Scientist: The target is the bacterial toxin RelE3: MKVQYRQAFLKDLKQLKSSTSYQRIYEVVFITLEAINTLEEIPNIKAMRGYTSRYRIRIGDYRIGIEVNGDIIEVMRVLHRREFYRYFP

The starting antibody Fv, with its heavy (H:) and light (L:) chains each numbered sequentially, is: VH: EVQLVQSGAEVKKPGSSVKVSCKASGGSFEFDIVSWVRQAPGQGLEWMGAIFVFLDRTNYAQKFQGRVTITADESTSTAYMELSSLRSEDTAVYYCARYNITTQDGTYWGQGTLVTVSS VL: NFMLTQPHSVSESPGKTVTISCTRSSGSITSGPVQWYQQRPGSAPTTVIYENSKRKSGVPDRFSGSIDSSSNSASLTISGLKTEDEADYYCQSSEGIFSPMIFGGGTKLTVL

The predicted pose of the binder on its target:
């Protein structure tokens, strides 16, 4: 699938460089998402309540917020679970 | 318009180091991934490594690990590649190649820098 | 990492169509986007195709790219061949956006 990256996501990711989850988050957003054909291939993905095109991916204590339109995935945010639901969806 | 301008050709002795610059203009350098790719005479393209400028993260080809250092200076929109312990087989044209993660409009190539290593 | 295999050379007459193949050795060709670069003698590479089939700005529409999952390959097709198309052509892909750029061996296109 084609992957696009919001600047807000890149800024979130930069703040996480010291996290033990950083490498796993990095691999999902820059490798795994491009390689998949369907969203069901992504472990720990869940649709956001009240949205048909927005999902979150769980990686440890972090959540990755994405929007999916056709075969295009937009990576929008990555935040600790304590803060994620304030900013996403 | 996006442009990449590299430093001029260099002649080096075996055992020395070379540092090639790649100045980007147009677009947003901070979201660039800058790769360094070399081409020995009559040969194909060989990836050496890259820097993800915004994340200040480098990735080096195993063949060059320990000899190559890639850096970037955001204030001048310039990437650098330094190759140490030069030998005759390092004689090649060295290219920078730029991909912007936010615009995703394909790769832009520098004009190349010939590095000749001769005793 | 994987390898990309291209024919060493292809030739065709002006006005005809040529297809240059690029076969991936392991993993799926669909796992990463494929780029095509043109390199004229004595010049730097330039991008002709990116993301499998998108033409770079300024590239004529007679250049096209495609993917074939069943043969695990990508193709560059050049229709209406011109003598100015005589160049080396490289395919390239990667496992991810900041992963090593993997180049094919290059194909010399001769326009006779």
């Amino acid at each position: 699938m084609k992957v696009q990256y919001r600047q807000a996501f890149l800024k979130d990711l930069k703040q996480l460089k010291s996290s033990t989850s950083y490498q796993r988050i990095y691999e999902v957003v820059f490798i795994t998402l491009e390689a998949i054909n369907t969203l069901e291939e992504i472990p720990n993905i869940k649709a956001m309540r009240g949205y048909t095109s927005r999902y979150r991916i769980r990686i440890g204590d972090y959540r990755i917020g994405i929007e999916v339109n056709g075969d295009i995935i937009e990576v929008m945010r990555v935040l600790h679970r304590r803060e994620f639901y304030r900013y996403f969806p | 318009e996006v442009q990449l301008v590299q430093s001029g050709a260099e002649v080096k002795k075996p055992g020395s180091s070379v540092k090639v610059s790649c100045k980007a203009s147009g677009g947003s350098f901070e979201f660039d991934i800058v790769s360094w790719v070399r081409q020995a005479p009559g040969q194909g393209l060989e990836w050496m490594g890259a820097i993800f400028v915004f994340l200040d993260r480098t990735n080096y080809a195993q063949k060059f690990q320990g000899r190559v250092t890639i850096t970037a200076d955001e204030s001048t929109s310039t990437a650098y590649m330094e190759l140490s312990s030069l030998r005759s087989e390092d004689t090649a044209v060295y290219y920078c190649a730029r991909y912007n993660i936010t615009t995703q409009d394909g790769t832009y190539w520098g004009q190349g820098t010939l590095v000749t290593v001769s005793s | 990492n994987f390898m990309l295999t291209q024919p060493h050379s292809v030739s065709e007459s002006p006005g005809k169509t040529v297809t240059i193949s690029c076969t991936r050795s392991s993993g799926s060709i669909t796992s990463g986007p494929v780029q095509w670069y043109q390199q004229r003698p004595g010049s730097a590479p330039t991008t002709v195709i990116y993301e499998n089939s998108k033409r770079k700005s300024g590239v004529p529409d007679r250049f096209s790219g495609s993917i074939d999952s069943s043969s695990n390959s990508a193709s560059l097709t050049i229709s209406g061949l011109k003598t100015e198309d005589e160049a080396d052509y490289y395919c390239q892909s990667s496992e991810g956006i900041f992963s090593p750029m993997i180049f094919g061996g290059g194909t010399k296109l001769t326009v006779l």

Colleague: Every structure and binding outcome here is predicted rather than measured.

Scientist: Should I expect H:Gln104→Ile to boost binding?

Colleague: No, expect a steep decline. In the starting design, this CDR-H3 glutamine lies against a target strand, hydrogen-bonding to Lys2 and the backbone of Val3 while resting on Gln4. An isoleucine side chain cannot form hydrogen bonds, which may explain the loss, though the mutant's position on the target is too uncertain to tell.

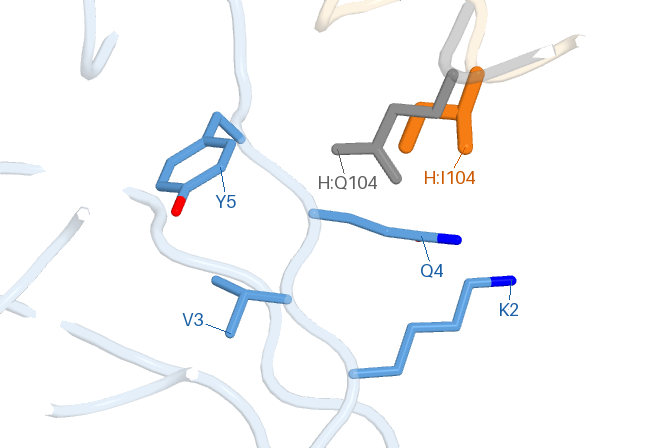
H:Gln104→Ile, with the old side chain in gray, the new one in orange, and target Lys2, Val3, Gln4 and Tyr5 in blue. Dashes in these pictures mark polar contacts in a single prediction; the text counts only contacts that most of the models share.

Scientist: Does H:Phe31→Leu + L:Ser31→Leu make this a weaker binder?

Colleague: Yes, it is predicted to be weaker. H:Phe31 in CDR-H1 sits against Gln7 and Leu10 on a target helix, and the smaller leucine hardly reaches them. In CDR-L1, leucine meets the target's Ala35 just as serine does. I suspect the missing ring, but either swap could contribute.

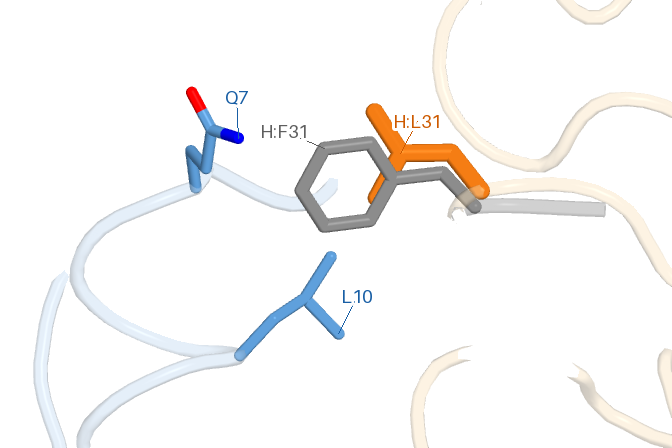
H:Phe31→Leu beside target Gln7 and Leu10.

Scientist: What's the likely effect of H:Gln104→Tyr?

Colleague: Likely a loss in binding. Tyrosine stays against the target's Gln4 and hydrogen-bonds to the Tyr5 backbone, but gives up the bonds to Lys2 and Val3. Elsewhere, H:Phe54 loses its backbone hydrogen bond to target Lys14, and L:Ser31 leaves target Ala35. Glutamine's flexible amide, both donor and acceptor, seems to suit this strand better than a long, rigid ring.

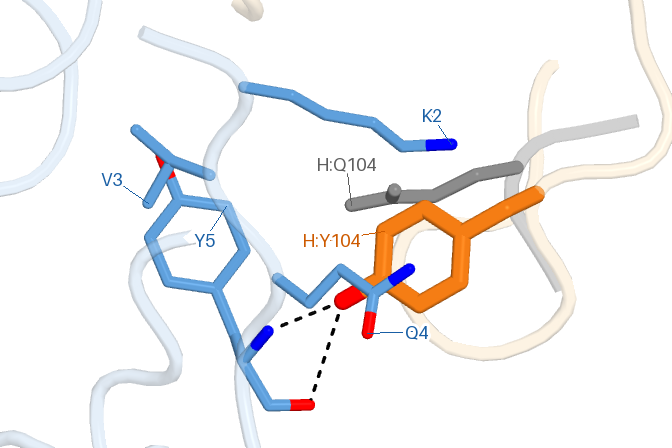
H:Gln104→Tyr with target Lys2, Val3, Gln4 and Tyr5.

Scientist: Following H:Ile101→Val + H:Thr102→Val, how does the binder compare with the running best, still the starting design?

Colleague: It is predicted to bind better and becomes the running best. Both swaps are in CDR-H3. The shorter H:Val101 keeps contact with the target's Tyr5 and trades Phe30 for Leu10. H:Thr102 only grazes target Gln7 and Leu10, whereas valine, with a methyl replacing the hydroxyl, settles against Gln7. The loop may fit more snugly, though neither swap can take sole credit.

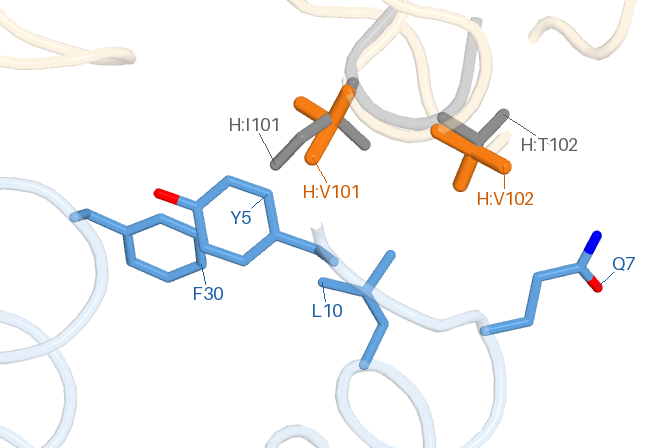
H:Ile101→Val + H:Thr102→Val among target Tyr5, Gln7, Leu10 and Phe30.

Scientist: Evaluate H:Phe31→Thr + H:Arg57→Val: better binder, worse binder, or equivalent?

Colleague: A worse binder, by prediction. Threonine scarcely meets the target's Gln7 and Leu10, which the phenylalanine covers. In CDR-H2, H:Arg57 hydrogen-bonds to target Gln23 and leans on Tyr26, while valine merely brushes Lys17. Both replacements appear too short to keep the old contacts.

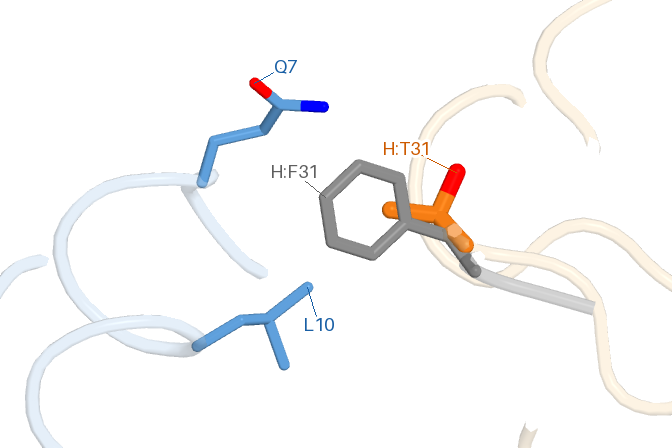
H:Phe31→Thr next to target Gln7 and Leu10.

Scientist: Should I expect H:Phe29→Ile to strengthen binding?

Colleague: No, expect no change. Neither side chain makes lasting contact with the target from this CDR-H1 position, so exchanging one hydrophobic residue for another plausibly leaves the interface alone. The running best keeps phenylalanine.

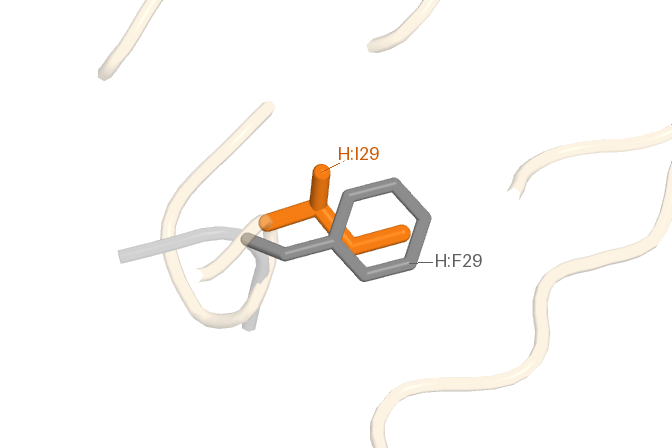
H:Phe29→Ile, with no target residue near enough to draw.

Scientist: I was wondering whether H:Val101→Tyr weakens the binder.

Colleague: Yes, the prediction is a far weaker binder. Valine nestles against the target's Tyr5 and Leu10, and a bulky phenol ring probably has no room there. That is an inference, because the mutant cannot be placed reliably on the target.

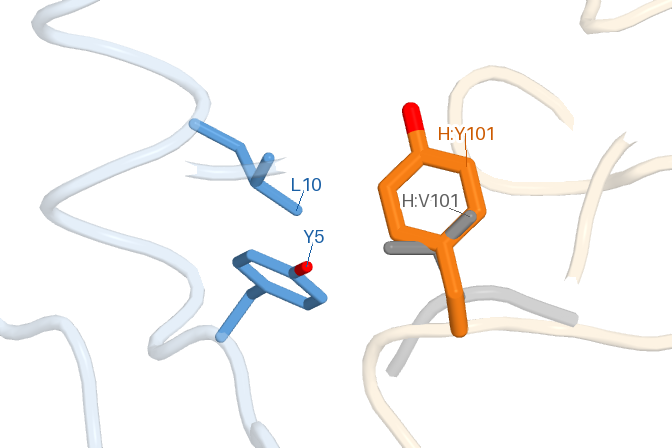
H:Val101→Tyr with target Tyr5 and Leu10.

Scientist: What's the likely effect of H:Phe31→Leu + L:Ile97→Met?

Colleague: Likely a drop in binding. H:Leu31 again falls short of the target's Gln7 and Leu10. In CDR-L3, methionine preserves isoleucine's contacts with target Tyr5 and Phe30, including the backbone-to-backbone hydrogen bond with Phe30, but the backbone's bond to Glu34 disappears. H:Gln104 also stops resting on target Gln4. With losses in both chains, the blame cannot be assigned to one swap.

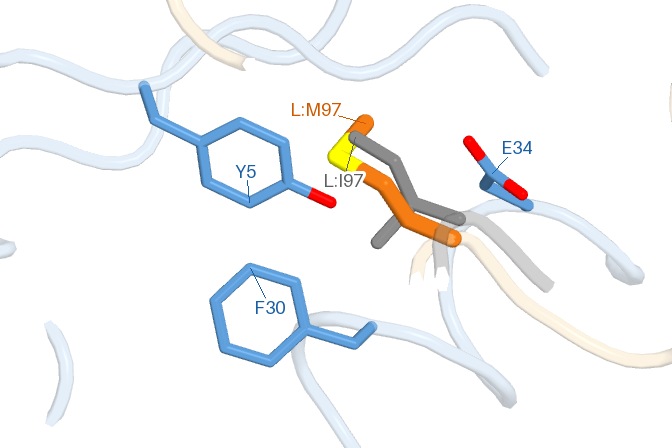
L:Ile97→Met beside target Tyr5, Phe30 and Glu34.

Scientist: After H:Arg57→Asn + L:Lys56→Pro, how does the mutant compare with the running best?

Colleague: Its modelled binding is better, so both swaps carry forward. Arginine's contacts with the target's Gln23 and Tyr26 give way to hydrogen bonds from asparagine to Lys17 and Tyr22. In CDR-L2, neither L:Lys56 nor L:Pro56 steadily touches the target. The new bonds might help, as might shedding positive charge against a lysine-bearing surface or stiffening a loop with proline, but this pair cannot separate those explanations.

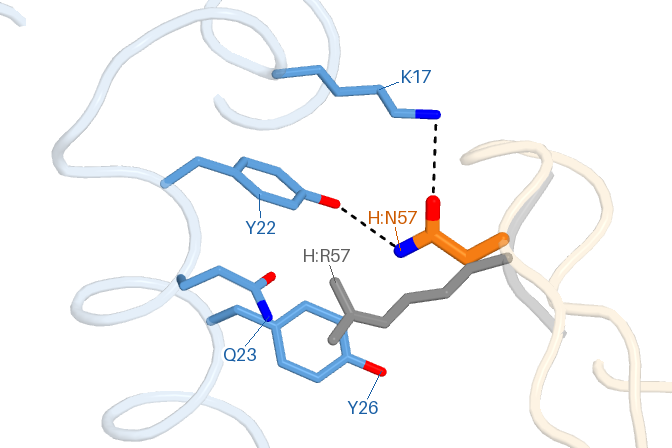
H:Arg57→Asn among target Lys17, Tyr22, Gln23 and Tyr26.

Scientist: How do you rate L:Gly96→Asn: better, worse, or equivalent?

Colleague: Better, as computed, and it becomes the running best. With no side chain, this CDR-L3 glycine only skims the target's Phe30, Ile31 and Glu34. Asparagine reaches Ile31, perhaps filling a gap beside that helix. Meanwhile, H:Leu55 gains contact with target Tyr26, and the L:Ile97 backbone bonds to target Glu34. In exchange, H:Asn57 loses its bonds to target Lys17 and Tyr22, and H:Val101 parts from target Leu10.

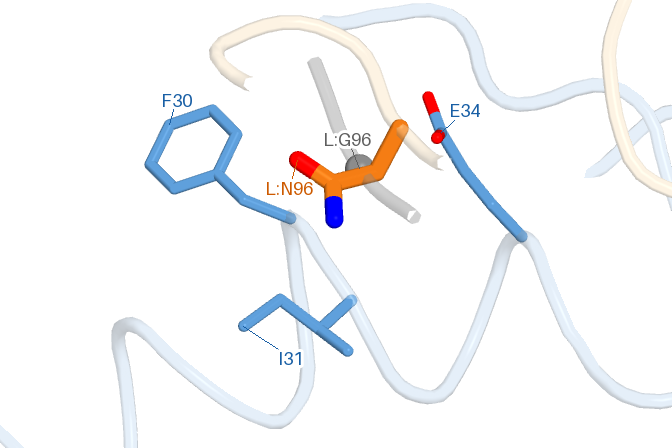
L:Gly96→Asn with target Phe30, Ile31 and Glu34.

Scientist: Should I expect a boost from going back with H:Asn57→Arg?

Colleague: No, expect about the same binding. Asparagine now has only glancing contact with the target's Lys17, Tyr22 and Tyr26. Arginine lies against Tyr26, but H:Phe54 loses its backbone bond to target Lys14. The position seems to accept either polar residue in this setting, which cautions against crediting the earlier gain to asparagine alone. H:Asn57 stays.

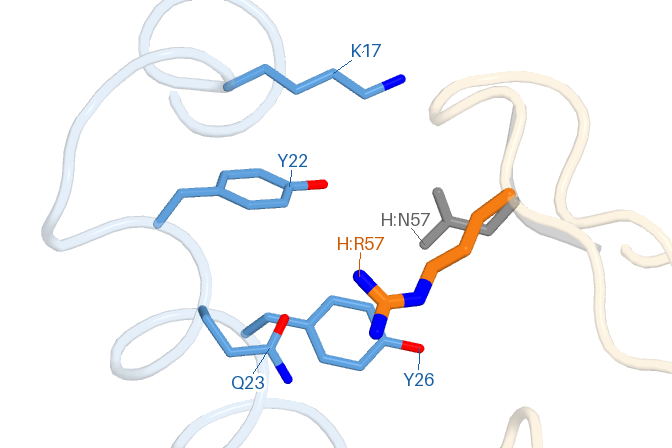
H:Asn57→Arg near target Lys17, Tyr22, Gln23 and Tyr26.

Scientist: Can you tell me if H:Phe54→Asn + H:Val102→Leu gives a weaker binder?

Colleague: Yes, a weaker one is predicted. H:Phe54 in CDR-H2 spans the target's Leu10, Lys11 and Lys14, while asparagine just grazes Leu10 and Lys14 and lacks the backbone bond. H:Leu102 meets target Gln7 as valine does. H:Phe52 and H:Leu55 come away from target Phe30, although L:Phe98 picks up that ring and Tyr26. Lost hydrophobic cover on the helix is a plausible cause, but the leucine may matter too.

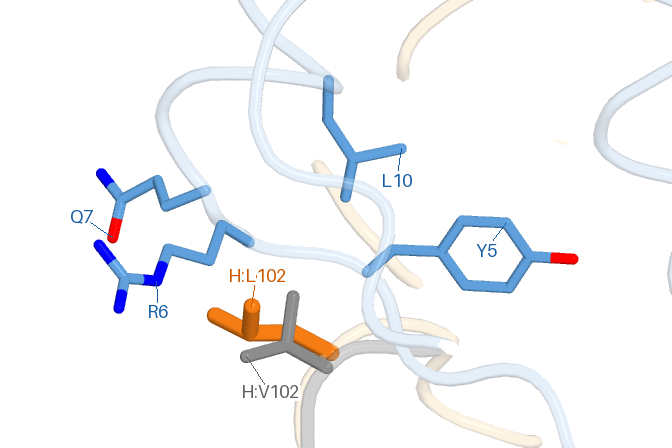
H:Val102→Leu beside target Tyr5, Arg6, Gln7 and Leu10.

Scientist: What is H:Phe54→Ile likely to do?

Colleague: Likely improve binding, so it joins the running best. Isoleucine covers the same target residues, Leu10, Lys11 and Lys14, without the backbone bond to Lys14, and H:Val101 regains target Leu10. Lysine has a long hydrocarbon stem beneath its charge, so this patch can welcome a nonpolar partner. A compact, branched one may simply fit better than a ring.

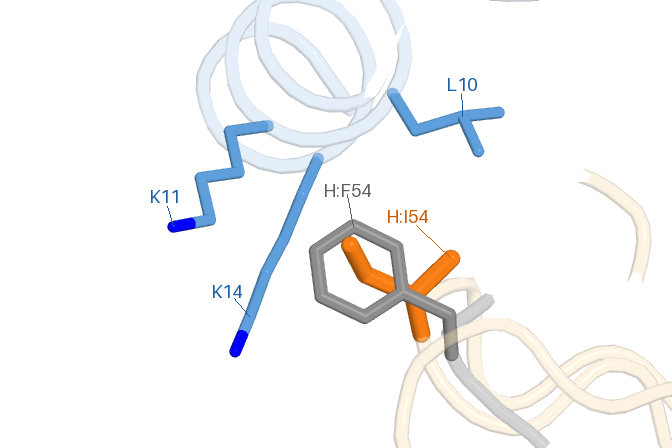
H:Phe54→Ile with target Leu10, Lys11 and Lys14.

Scientist: With H:Phe52→Leu, how does binding compare with the running best?

Colleague: It is predicted to be comparable. This CDR-H2 phenylalanine rests on the target's Phe30, which leucine hardly reaches. H:Val101 also loses target Tyr5, while H:Leu55 gains target Lys14. The contacts don't clearly explain the tie, but the ring appears dispensable. The swap is not kept.

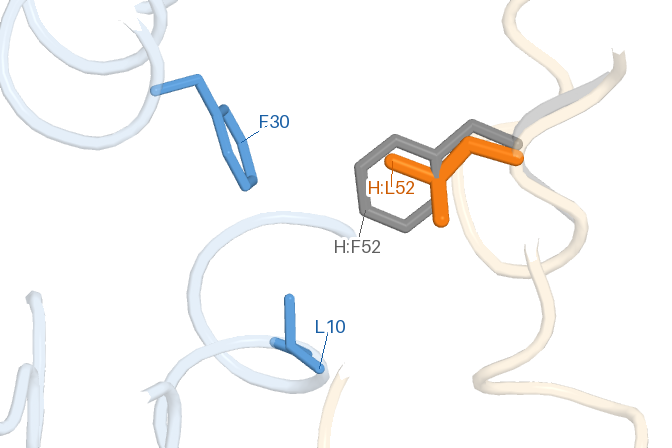
H:Phe52→Leu near target Leu10 and Phe30.

Scientist: Evaluate H:Val102→Thr: better, worse, or equivalent?

Colleague: Equivalent in predicted binding, so valine stays. The two side chains have nearly the same shape, and here both sit against the target's Gln7, suggesting that shape matters more than polarity. H:Gln104 loses its hydrogen bond to target Lys2 at no evident cost.

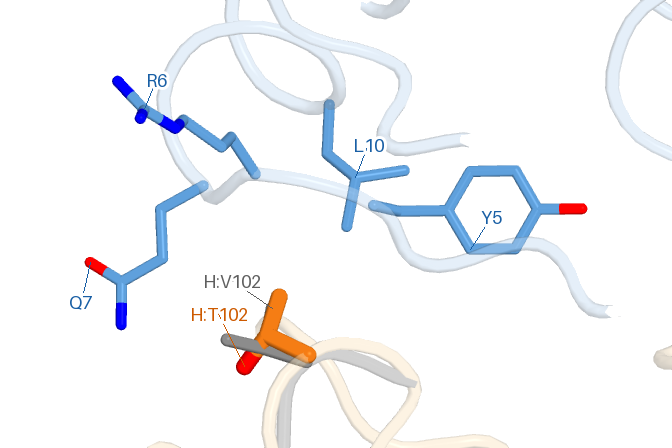
H:Val102→Thr with target Tyr5, Arg6, Gln7 and Leu10.

Scientist: Should I expect H:Phe31→Ser + H:Ile54→Trp to boost binding?

Colleague: No, expect a large decline. Serine surrenders most of phenylalanine's contact with the target's Gln7 and Leu10. Tryptophan keeps isoleucine's target partners, Leu10, Lys11 and Lys14, and adds a hydrogen bond to the Leu10 backbone. H:Asn57 also bonds to target Lys17, but H:Val101 slips off target Leu10. Poorer packing around Leu10 may outweigh the added bonds, though each swap's share is unknown.

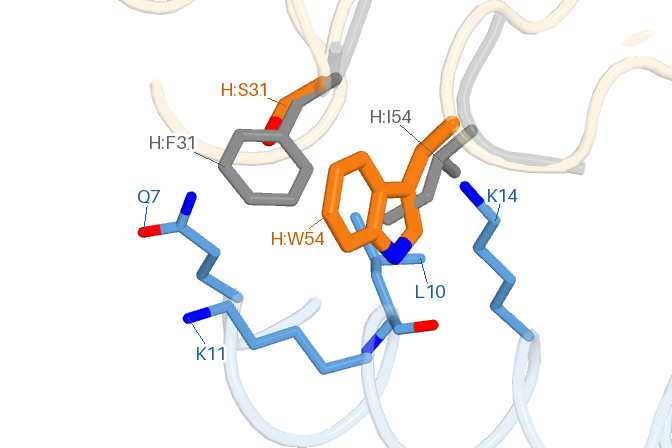
H:Phe31→Ser + H:Ile54→Trp among target Gln7, Leu10, Lys11 and Lys14.

Scientist: Would H:Val101→Ile make this a weaker binder?

Colleague: Not weaker, just equivalent, as modelled. Isoleucine keeps valine's contacts with the target's Tyr5 and Leu10 and extends to Phe30, while L:Ile97 loses target Tyr5. There seems to be room for an extra methyl group but no net benefit, so valine remains.

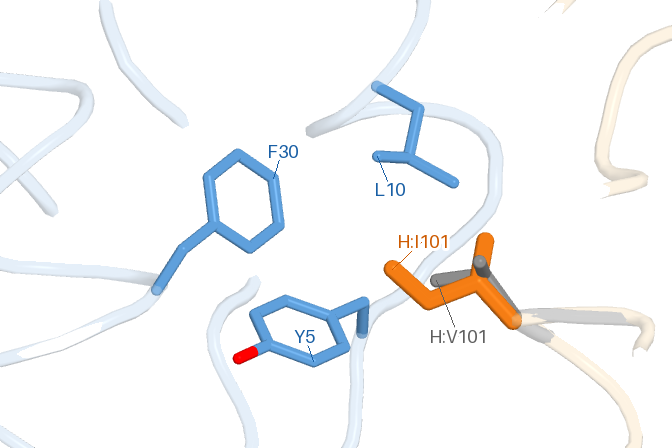
H:Val101→Ile beside target Tyr5, Leu10 and Phe30.

Scientist: What's the likely effect of H:Phe31→Tyr?

Colleague: Likely no real change, and phenylalanine is retained. Tyrosine's ring lies on the target's Gln7 and Leu10 just as phenylalanine's does, and its hydroxyl brings no apparent advantage. The bond between H:Gln104 and target Lys2 again drops out without an obvious penalty.

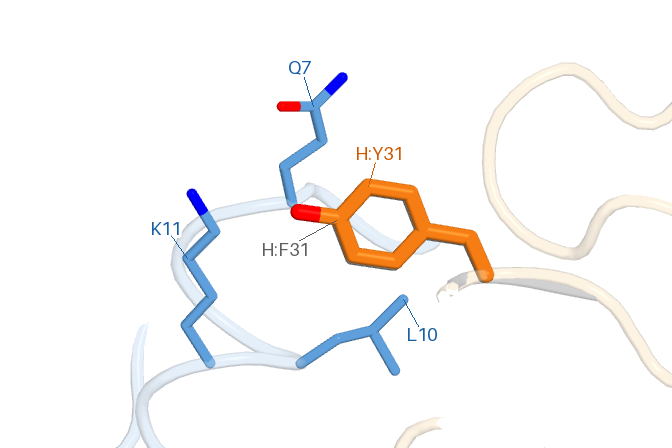
H:Phe31→Tyr with target Gln7 and Leu10.

Scientist: Which design is best overall?

Colleague: The one carrying H:Phe54→Ile + H:Arg57→Asn + H:Ile101→Val + H:Thr102→Val + L:Lys56→Pro + L:Gly96→Asn. It is predicted to bind far better than the start, with a confidently modelled interface. Its sequence is: VH: EVQLVQSGAEVKKPGSSVKVSCKASGGSFEFDIVSWVRQAPGQGLEWMGAIFVILDNTNYAQKFQGRVTITADESTSTAYMELSSLRSEDTAVYYCARYNVVTQDGTYWGQGTLVTVSS VL: NFMLTQPHSVSESPGKTVTISCTRSSGSITSGPVQWYQQRPGSAPTTVIYENSKRPSGVPDRFSGSIDSSSNSASLTISGLKTEDEADYYCQSSENIFSPMIFGGGTKLTVL

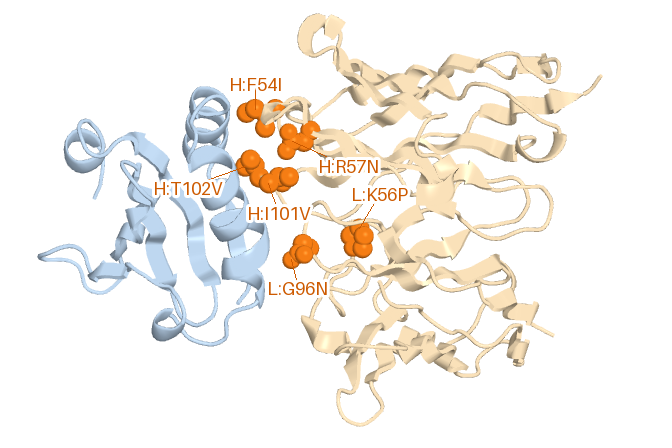
The whole final complex, with the target in pale blue, the binder in pale orange, and side chains that differ from the start as orange spheres.

Scientist: So what does this target want from a binder?

Colleague: The predictions favor closely fitted hydrophobic side chains around the target's Tyr5, Leu10 and Phe30. H:101 suits valine or isoleucine, and H:54 prefers isoleucine to phenylalanine against target Leu10, Lys11 and Lys14. H:31 appears to want an aromatic ring over target Gln7 and Leu10: phenylalanine and tyrosine tie, and every mutant with something smaller there loses, although each also carries another swap. H:Leu55 and L:Ile97 extend the hydrophobic contact around target Phe30, and L:96 does better with asparagine reaching target Ile31 than with glycine.

Along the target's strand, the predictions favor glutamine at H:104, bonding to the Val3 backbone and lying against Gln4, while its bond to Lys2 seems optional. There is more freedom at H:52 for phenylalanine or leucine, at H:57 for asparagine or arginine, and at H:102 for valine or threonine.

They argue against isoleucine or tyrosine at H:104 and tyrosine at H:101. Less certainly, since the evidence comes from paired swaps, they also discourage shrinking H:31 or putting asparagine or tryptophan at H:54.